A tryptophan on a beta strand lay at the heart of this binding site, offering a broad aromatic surface among nonpolar side chains, backbone groups and a few charged residues. It belonged to the target, a pyridoxamine 5'-phosphate oxidase family protein from Thermoleophilia.

Target sequence: MSEEPKLPWEHVERRLRNSRSYWISTTRADGRPHAMPVWGVWRDGSLWFGTGQTSQKGRNLAAQPYVVAHLESADDVTILEGEVEIVRDPAVADPVLAAYAEKFSMDAREAGFDLASETGGALYRLTPMIVHAWLEGAFEQTQSRWEPPPR

Starting binder, a 71-residue minibinder: NKAEKYKKEYKELMMELFSIMNFSDDLKEFYKKLRKVLKKAEKLLKKVEDEELRRKIEEMIEFIRHMLASE

The two are predicted to dock like this:
């Protein structure tokens, strides 16, 4: 069993919930990393984000769904390791798209999402399998790892 | 009217910003596009009198400036 995390999970979840941007690292066909920020939503124990299926991110995810995502801060660190999948079921996707619209004051579908399209903008769900977190100024007192994170 | 026109312009900038954030493949192009949206947002802020809309535009500008400081 993993050592008990030293940060409360509530700290990490609050950081994830309150962030607008998430860095997503994916793997190119030749193995080289690709990293881009995206606007996303933390909901239902998952990081949700949209991007184009034919974009570099989309092509990478289709070939290798295991990724690293992290928040911007190197001082209050949150790192997610997990698997990404496309979600097309409107019963699952529509509440997430509504949360997107509320969070960013815009209509996600006008921004290029089409749940039925196999080539357009798609909604992706990152399900974390491992989470790391710490405060840089108090690393030894705060370093934490969850495998799996709480739900 | 003018208030509705500016609200529409703000929503168009948010949509452009969302597209930059979620559909860009290259960081150099990403930062270049952010600088363009920043200029548009700054121009819009000078026109808008409604305080709620001004606050939203100011938040957008602050976000973009934060992102550009990371370049």
């Amino acid at each position: 069993m993993s050592e008990e995390p030293k940060l409360p999970w509530e700290h990490v979840e609050r950081r994830l919930r309150n962030s607008r941007s998430y860095w997503i690292s994916t793997t190119r066909a030749d193995g080289r990393p690709h990293a881009m920020p995206v606007w996303g939503v933390w909901r239902d124990g998952s990081l949700w984000f949209g991007t184009g299926q034919t974009s570099q991110k989309g092509r990478n995810l289709a070939a290798q769904p295991y990724v690293v995502a992290h928040l911007e801060s190197a001082d209050d660190v949150t790192i997610l390791e997990g698997e990404v999948e496309i979600v097309r079921d409107p019963a699952v996707a529509d509440p997430v798209l509504a949360a997107y619209a509320e969070k960013f004051s815009m209509d996600a579908r006008e921004a290029g999402f089409d749940l039925a399209s196999e080539t357009g903008g798609a909604l992706y769900r990152l399900t974390p399998m491992i989470v790391h977190a710490w405060l840089e100024g108090a690393f030894e007192q705060t370093q934490s790892r969850w495998e799996p994170p709480p739900r | 009217n003018k208030a509705e026109k500016y609200k529409k312009e703000y929503k168009e900038l948010m949509m452009e910003l969302f597209s930059i954030m979620n559909f860009s493949d290259d960081l150099k192009e990403f930062y270049k596009k952010l600088r363009k949206v920043l200029k548009k947002a700054e121009k819009l802020l000078k026109k808008v009198e409604d305080e709620e809309l001004r606050r939203k535009i100011e938040e957008m500008i602050e976000f973009i400036r934060h992102m550009l400081a990371s370049e």

The tryptophan was target W39. The binder met it and its surroundings with three helices and the loop joining the first two. Each candidate was made by mutating the incumbent, the best binder so far, and was compared with it. All structures and all effects on binding described here came from computation, with no experiment behind them.

## Candidate 1: M15K

Binder M15, in helix 1, lay against target E110 and A111 and was replaced by lysine. Predicted binding was essentially unchanged, so the starting design remained the incumbent. K15 touched target M106 and E110 but formed no salt bridge. Lysine's long hydrocarbon stem could probably stand in for methionine here.

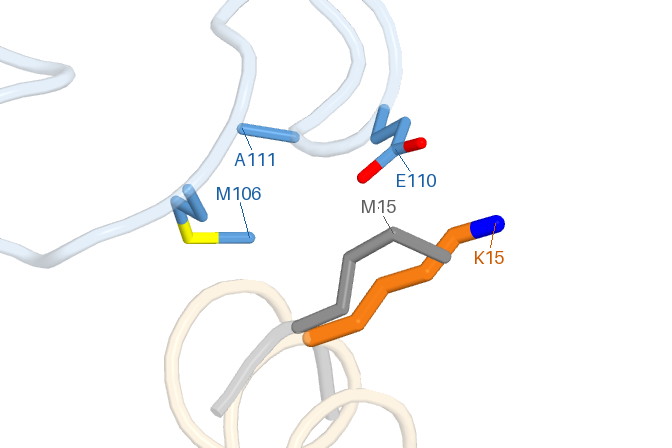
M15K near target M106, E110 and A111, with the old side chain gray, the new one orange and target residues blue, as in all close-ups. Only one of the repeated predictions is pictured each time, with dashes for its possible hydrogen bonds; the description keeps to bonds found in a majority of the models.

## Candidate 2: M14R and M21K

Two helix 1 methionines became positively charged. Binder M14 had rested on target W39 and F104, and binder M21 on target P37 and W39. Predicted binding was far weaker, and the pair was dropped. The model could not place this binder reliably. Pressing charges against a nonpolar surface was a plausible cause, though neither mutation could be blamed individually.

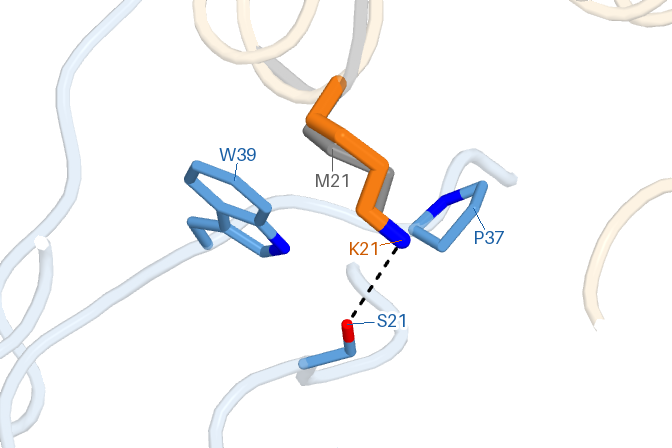
M21K with target S21, P37 and W39.

## Candidate 3: L17R and F23L

In helix 1, binder L17 touched target W39, while binder F23 spread over target T51, G52 and G121. Changing them to arginine and leucine made predicted binding much weaker. R17 still reached W39 but sat near the like charge of target R20, and L23 kept only T51. Repulsion, the loss of a flat ring over the glycines, or both could have been responsible.

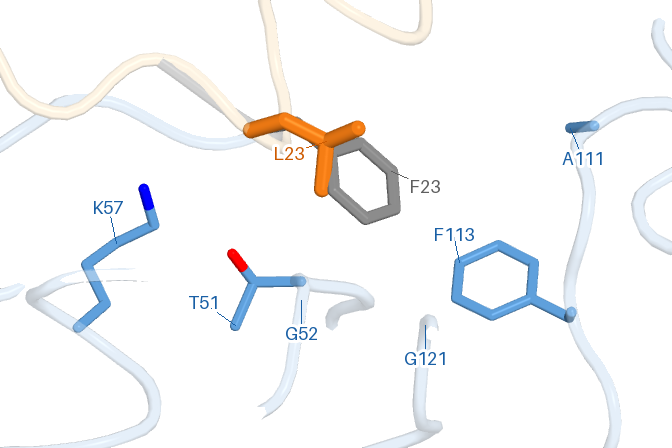
F23L with target T51, G52, K57, A111, F113 and G121.

## Candidate 4: F63M

Binder F63, in helix 3, set its ring against target W39 and was exchanged for methionine. The result was weaker predicted binding. M63 touched target R20 and W39, but binder M67 lost target P37 and binder N22 lost target V38. A flexible chain may have supported the local packing less well than the ring, while offering no strong polar interaction in return.

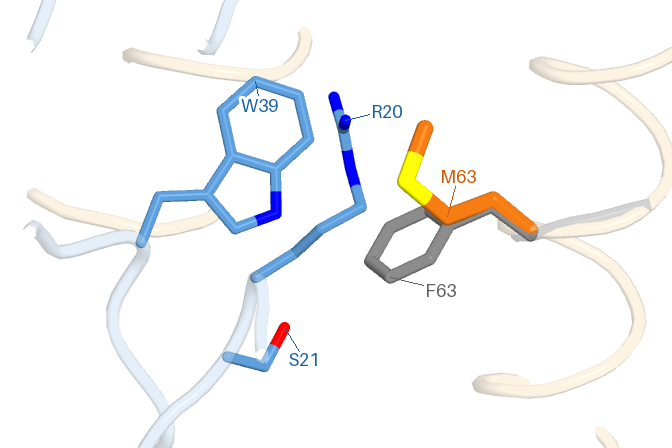
F63M with target R20, S21 and W39.

## Candidate 5: M21Q and D25T

Binder M21, lying on target P37 and W39, became glutamine, and binder D25, in the loop, became threonine. D25 had nestled against target S55 and Q56, hydrogen-bonding to the Q56 backbone and, through its own backbone, to target H34.

Predicted binding was far weaker. The binder shifted, Q21 only grazed the surface, and T25 made no lasting contact. A nonpolar contact and a polar anchor had faded together, which probably outweighed a new salt bridge from binder E59 to target R20.

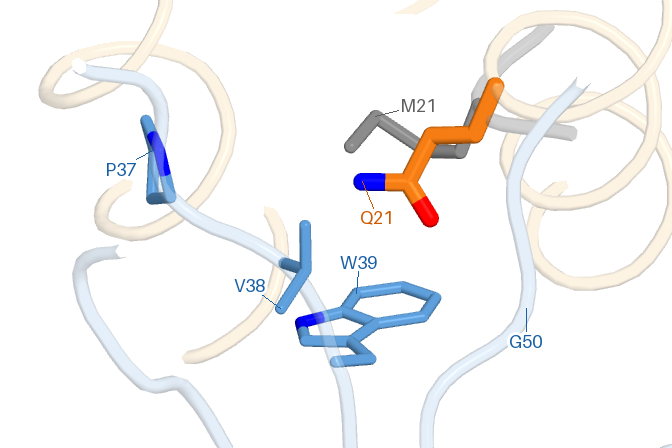
M21Q with target P37, V38, W39 and G50, the old binder laid onto the new pose.

## Candidate 6: N22F and E59Y

This candidate introduced two aromatic rings. Binder N22, in helix 1, had touched target V38 and W39 and hydrogen-bonded to the backbones of target W39 and G50, with its own backbone bonded to target T51. Binder E59, in helix 3, had no consistent partner.

Predicted binding was stronger, and the double mutant became the incumbent. In a shifted pose, F22 lay against target G50, T51, F113 and G121, kept the T51 bond and added a backbone-to-backbone hydrogen bond with target G52. Y59 touched and hydrogen-bonded to target R20. Glycines leave room for a ring to lie close, which may have helped, but this comparison could not divide the credit.

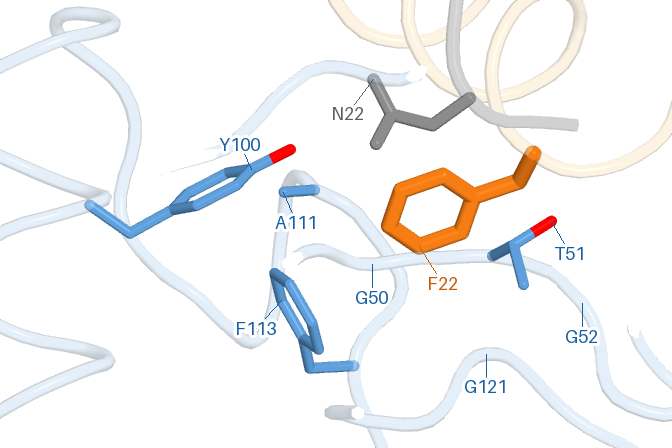
N22F with target G50, T51, G52, Y100, A111, F113 and G121.

## Candidate 7: F22I

The binder's new F22, covering target G50, T51, F113 and G121, was changed to isoleucine. This left predicted binding much weaker. I22 preserved the backbone hydrogen bonds and most of the packing but no longer reached G121. The contact changes looked modest for so large a loss; perhaps a short, branched side chain fitted poorly in a space suited to a flat ring.

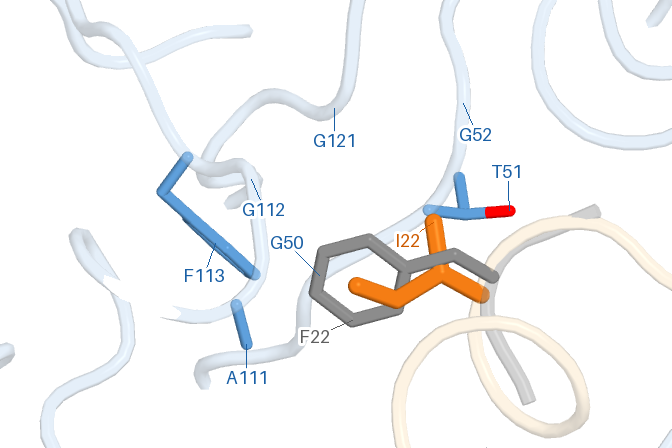
F22I with target G50, T51, G52, A111, G112, F113 and G121.

## Candidate 8: D25R

Arginine replaced binder D25, which held the loop against target H34, S55 and Q56. Far weaker binding was predicted, and no dependable pose emerged. This time the loss belonged to position 25 alone. A short carboxylate is well suited to accepting a backbone hydrogen bond, whereas arginine was probably too long and carried the wrong charge for a spot near target K57 and R59.

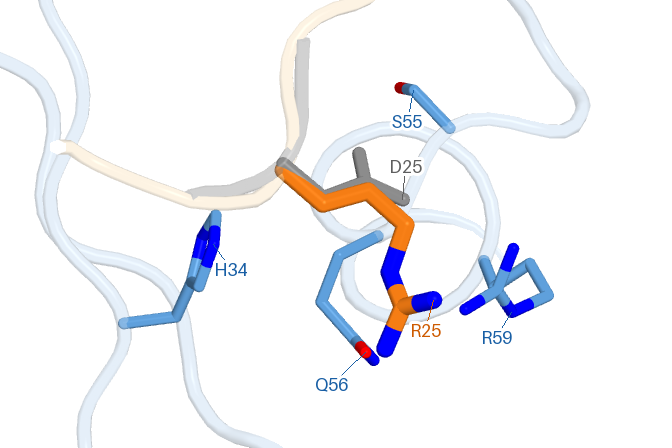
D25R with target H34, S55, Q56 and R59, the variant laid onto the earlier design's pose.

## Candidate 9: M15P

Binder M15, by now only brushing target E110, became proline. Predicted binding held about level, and the incumbent stayed. P15 likewise just skimmed E110, while binder E62 took over from binder Y59 at target R20, forming a salt bridge. Position 15 seemed to contribute little, although proline usually strains a helix and this result did not establish that it was harmless to folding.

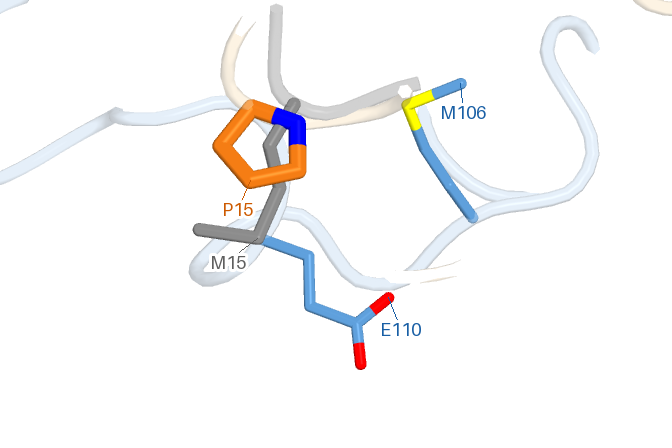
M15P with target M106 and E110.

## Candidate 10: F22N

Binder F22 went back to asparagine, giving up its ring over target G50, T51, F113 and G121, while binder Y59 was retained. Predicted binding was weaker. The pose shifted, and N22 regained its bonds to the target W39 and G50 backbones and added one to target Y100.

The reversal showed that F22 mattered in the incumbent. Asparagine's hydrogen bonds may have partly compensated for the missing ring, something isoleucine's side chain could not do.

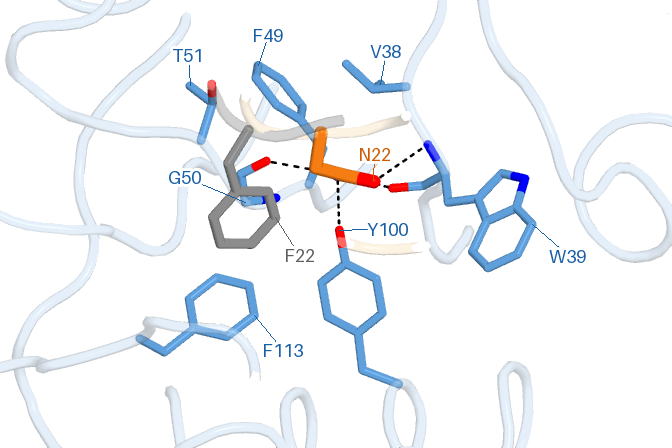
F22N with target V38, W39, F49, G50, T51, Y100 and F113.

## Candidate 11: F63N

Binder F63, now touching target R20 as well as W39, was changed to asparagine. With stronger predicted binding, this candidate took over as incumbent. N63 stayed against W39 and hydrogen-bonded to R20, and binder E62 gained a salt bridge to the same arginine. The position apparently sat at a border between nonpolar and charged surface, where a small amide offered polar bonding that neither phenylalanine nor methionine had supplied.

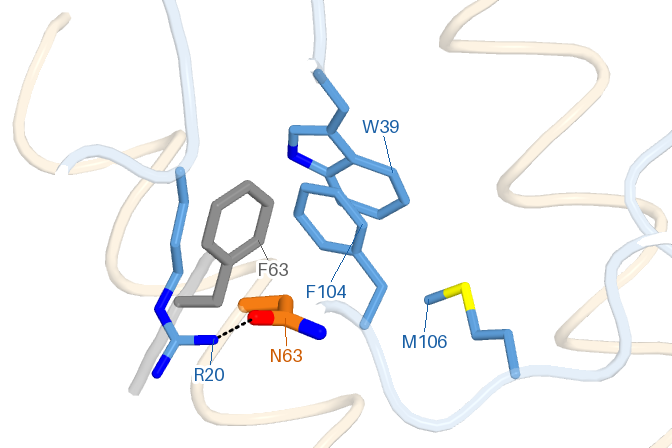
F63N with target R20, W39, F104 and M106.

## Candidate 12: D26N

Binder D26, in the loop, had only glancing contact with target M36 and was neutralized to asparagine. No clear difference in predicted binding followed, and the mutation was not kept. N26 was just as peripheral, suggesting that the charge here did little for the interface.

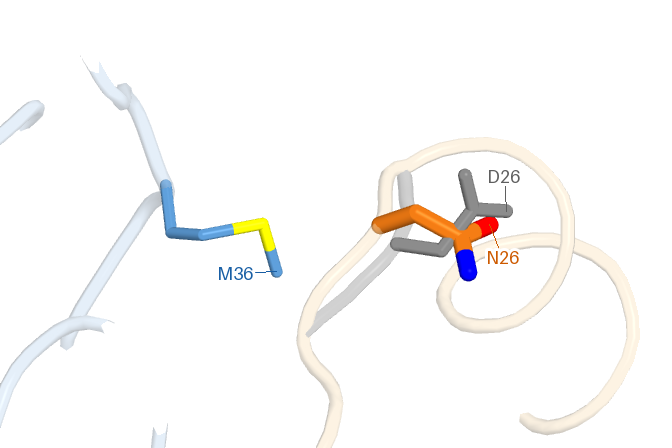
D26N with target M36.

## Candidate 13: D25S and M67R

Serine replaced binder D25 at target H34, S55 and Q56, and arginine replaced binder M67, which lay in helix 3 against target S21, P37 and W39. Predicted binding came out far weaker.

S25 kept the hydrogen bonds but lost the packing on S55 and Q56. R67 retained P37 and formed a salt bridge with target E72, but left S21 and W39. The lost packing probably cost more than the salt bridge returned, though each mutation's share was unknown.

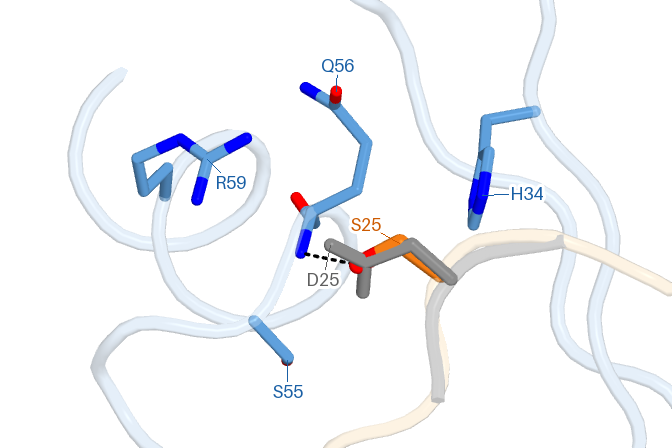
D25S with target H34, S55, Q56 and R59.

## Candidate 14: Y10W

Binder Y10, in helix 1, scarcely reached target S105 and was enlarged to tryptophan. Predicted binding was about the same, leaving the incumbent in place. W10 made the same marginal contact, so the extra aromatic area seemed to have little to cover.

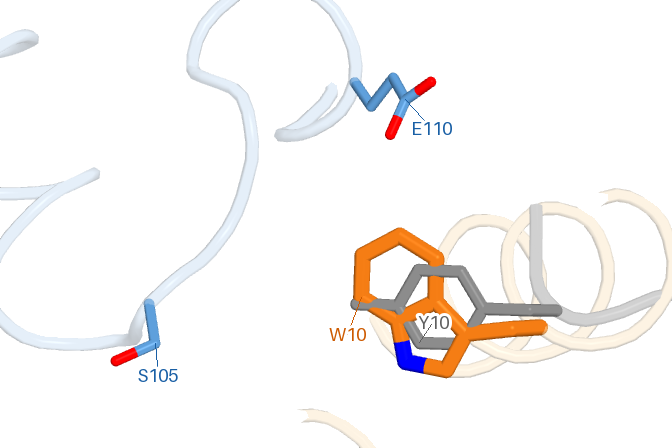
Y10W with target S105 and E110.

## Candidate 15: S70H

Near the end of helix 3, binder S70 lightly touched target W23 and E72 and was swapped for histidine. The swap made no appreciable difference to predicted binding and was not carried forward. H70 did settle against E72, but a contact at the exposed rim was presumably worth little.

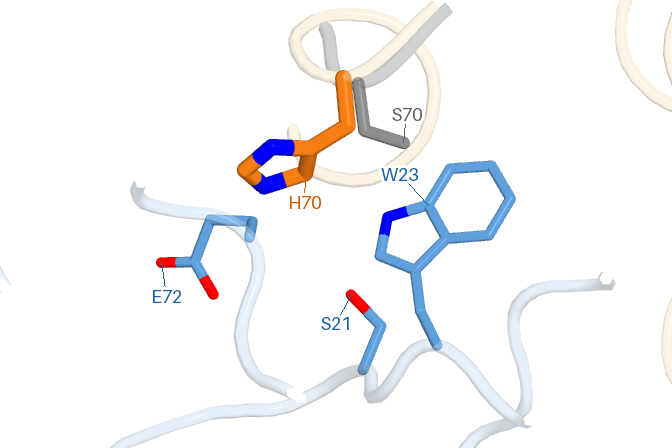
S70H with target S21, W23 and E72.

## Candidate 16: M14L

Binder M14, which by this stage rested on target M106, became leucine. Predicted binding grew stronger, making this the new incumbent. L14 touched both M106 and target A111. Its neighbours also gained partners: binder M15 met target A111, binder L17 met target M106, and binder F18 met target A108. A compact nonpolar side chain probably let helix 1 sit more snugly on this patch.

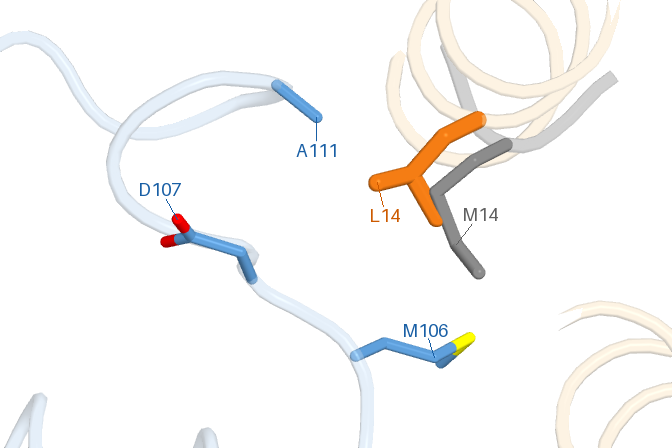
M14L with target M106, D107 and A111.

## Candidate 17: N63D and S70T

Binder N63 became aspartate and binder S70 became threonine. N63 had been touching target W39 and M106 and hydrogen-bonding to target R20 and the F104 backbone; S70 had barely reached target E72.

Predicted binding was much weaker, and both mutations were discarded. D63 formed a salt bridge with R20 but lost M106 and the F104 bond, while T70 touched target W23. Helix 1 also lost contacts with target A108 and A111. Aspartate lacks asparagine's hydrogen-bond donor and is costly to bury, making it the likelier culprit, although it was not tested alone.

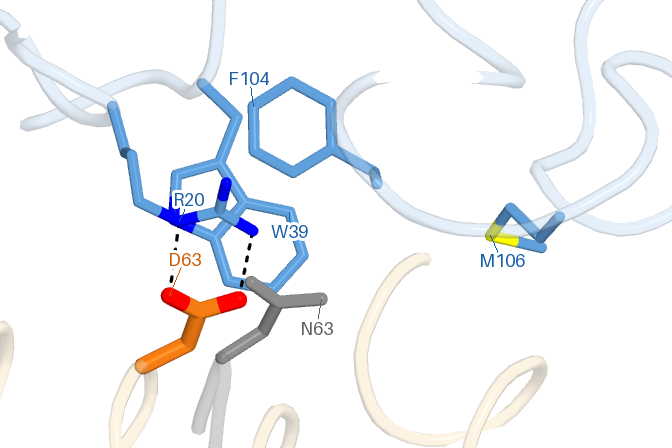
N63D with target R20, W39, F104 and M106.

## The resulting binder

Candidate 16 was the best overall, carrying M14L, N22F, E59Y and F63N. Its interface was modelled with confidence, and its predicted binding was far stronger than that of the starting design.

Final sequence: NKAEKYKKEYKELLMELFSIMFFSDDLKEFYKKLRKVLKKAEKLLKKVEDEELRRKIEYMIENIRHMLASE

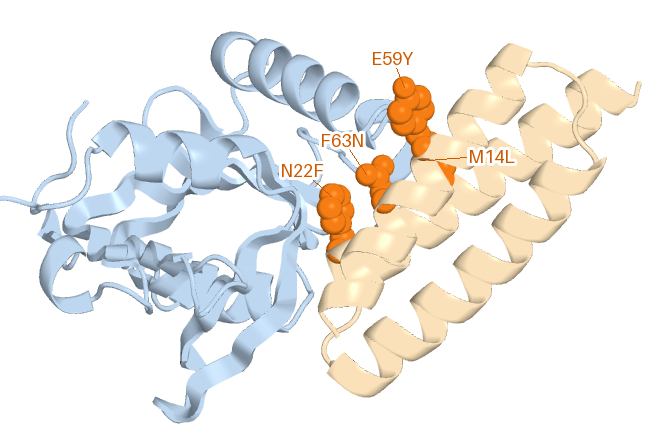
The final complex, with the target pale blue, the binder pale orange and side chains that differ from the start as orange spheres.

## What the target wanted

The predictions favored a nonpolar cover over target W39, P37 and the M106 to A111 patch, supplied by binder L14, L17, F18, M21 and M67, with binder L27 and F30 against target M36 and P37. Leucine did better than methionine at position 14; the others were not tested individually. Phenylalanine was preferred at binder position 22, over target G50, T51, F113 and G121, with binder F23 alongside on target G52 and G120.

Two short polar side chains completed the favored pattern. Binder D25 anchored the loop at target H34, S55 and Q56, and every candidate replacing it fared far worse. Binder N63 linked target R20 with the F104 backbone, beside a salt bridge from binder E62 to R20. Binder positions 10, 15, 26 and 70 tolerated the single mutations tried, and the separate value of binder Y59 remained unsettled.

The predictions argued against isoleucine at binder position 22 and arginine at 25. Less directly, since the evidence came from paired mutations, they discouraged placing charges against target W39, putting a positive charge beside target R20, or trading close packing for a salt bridge.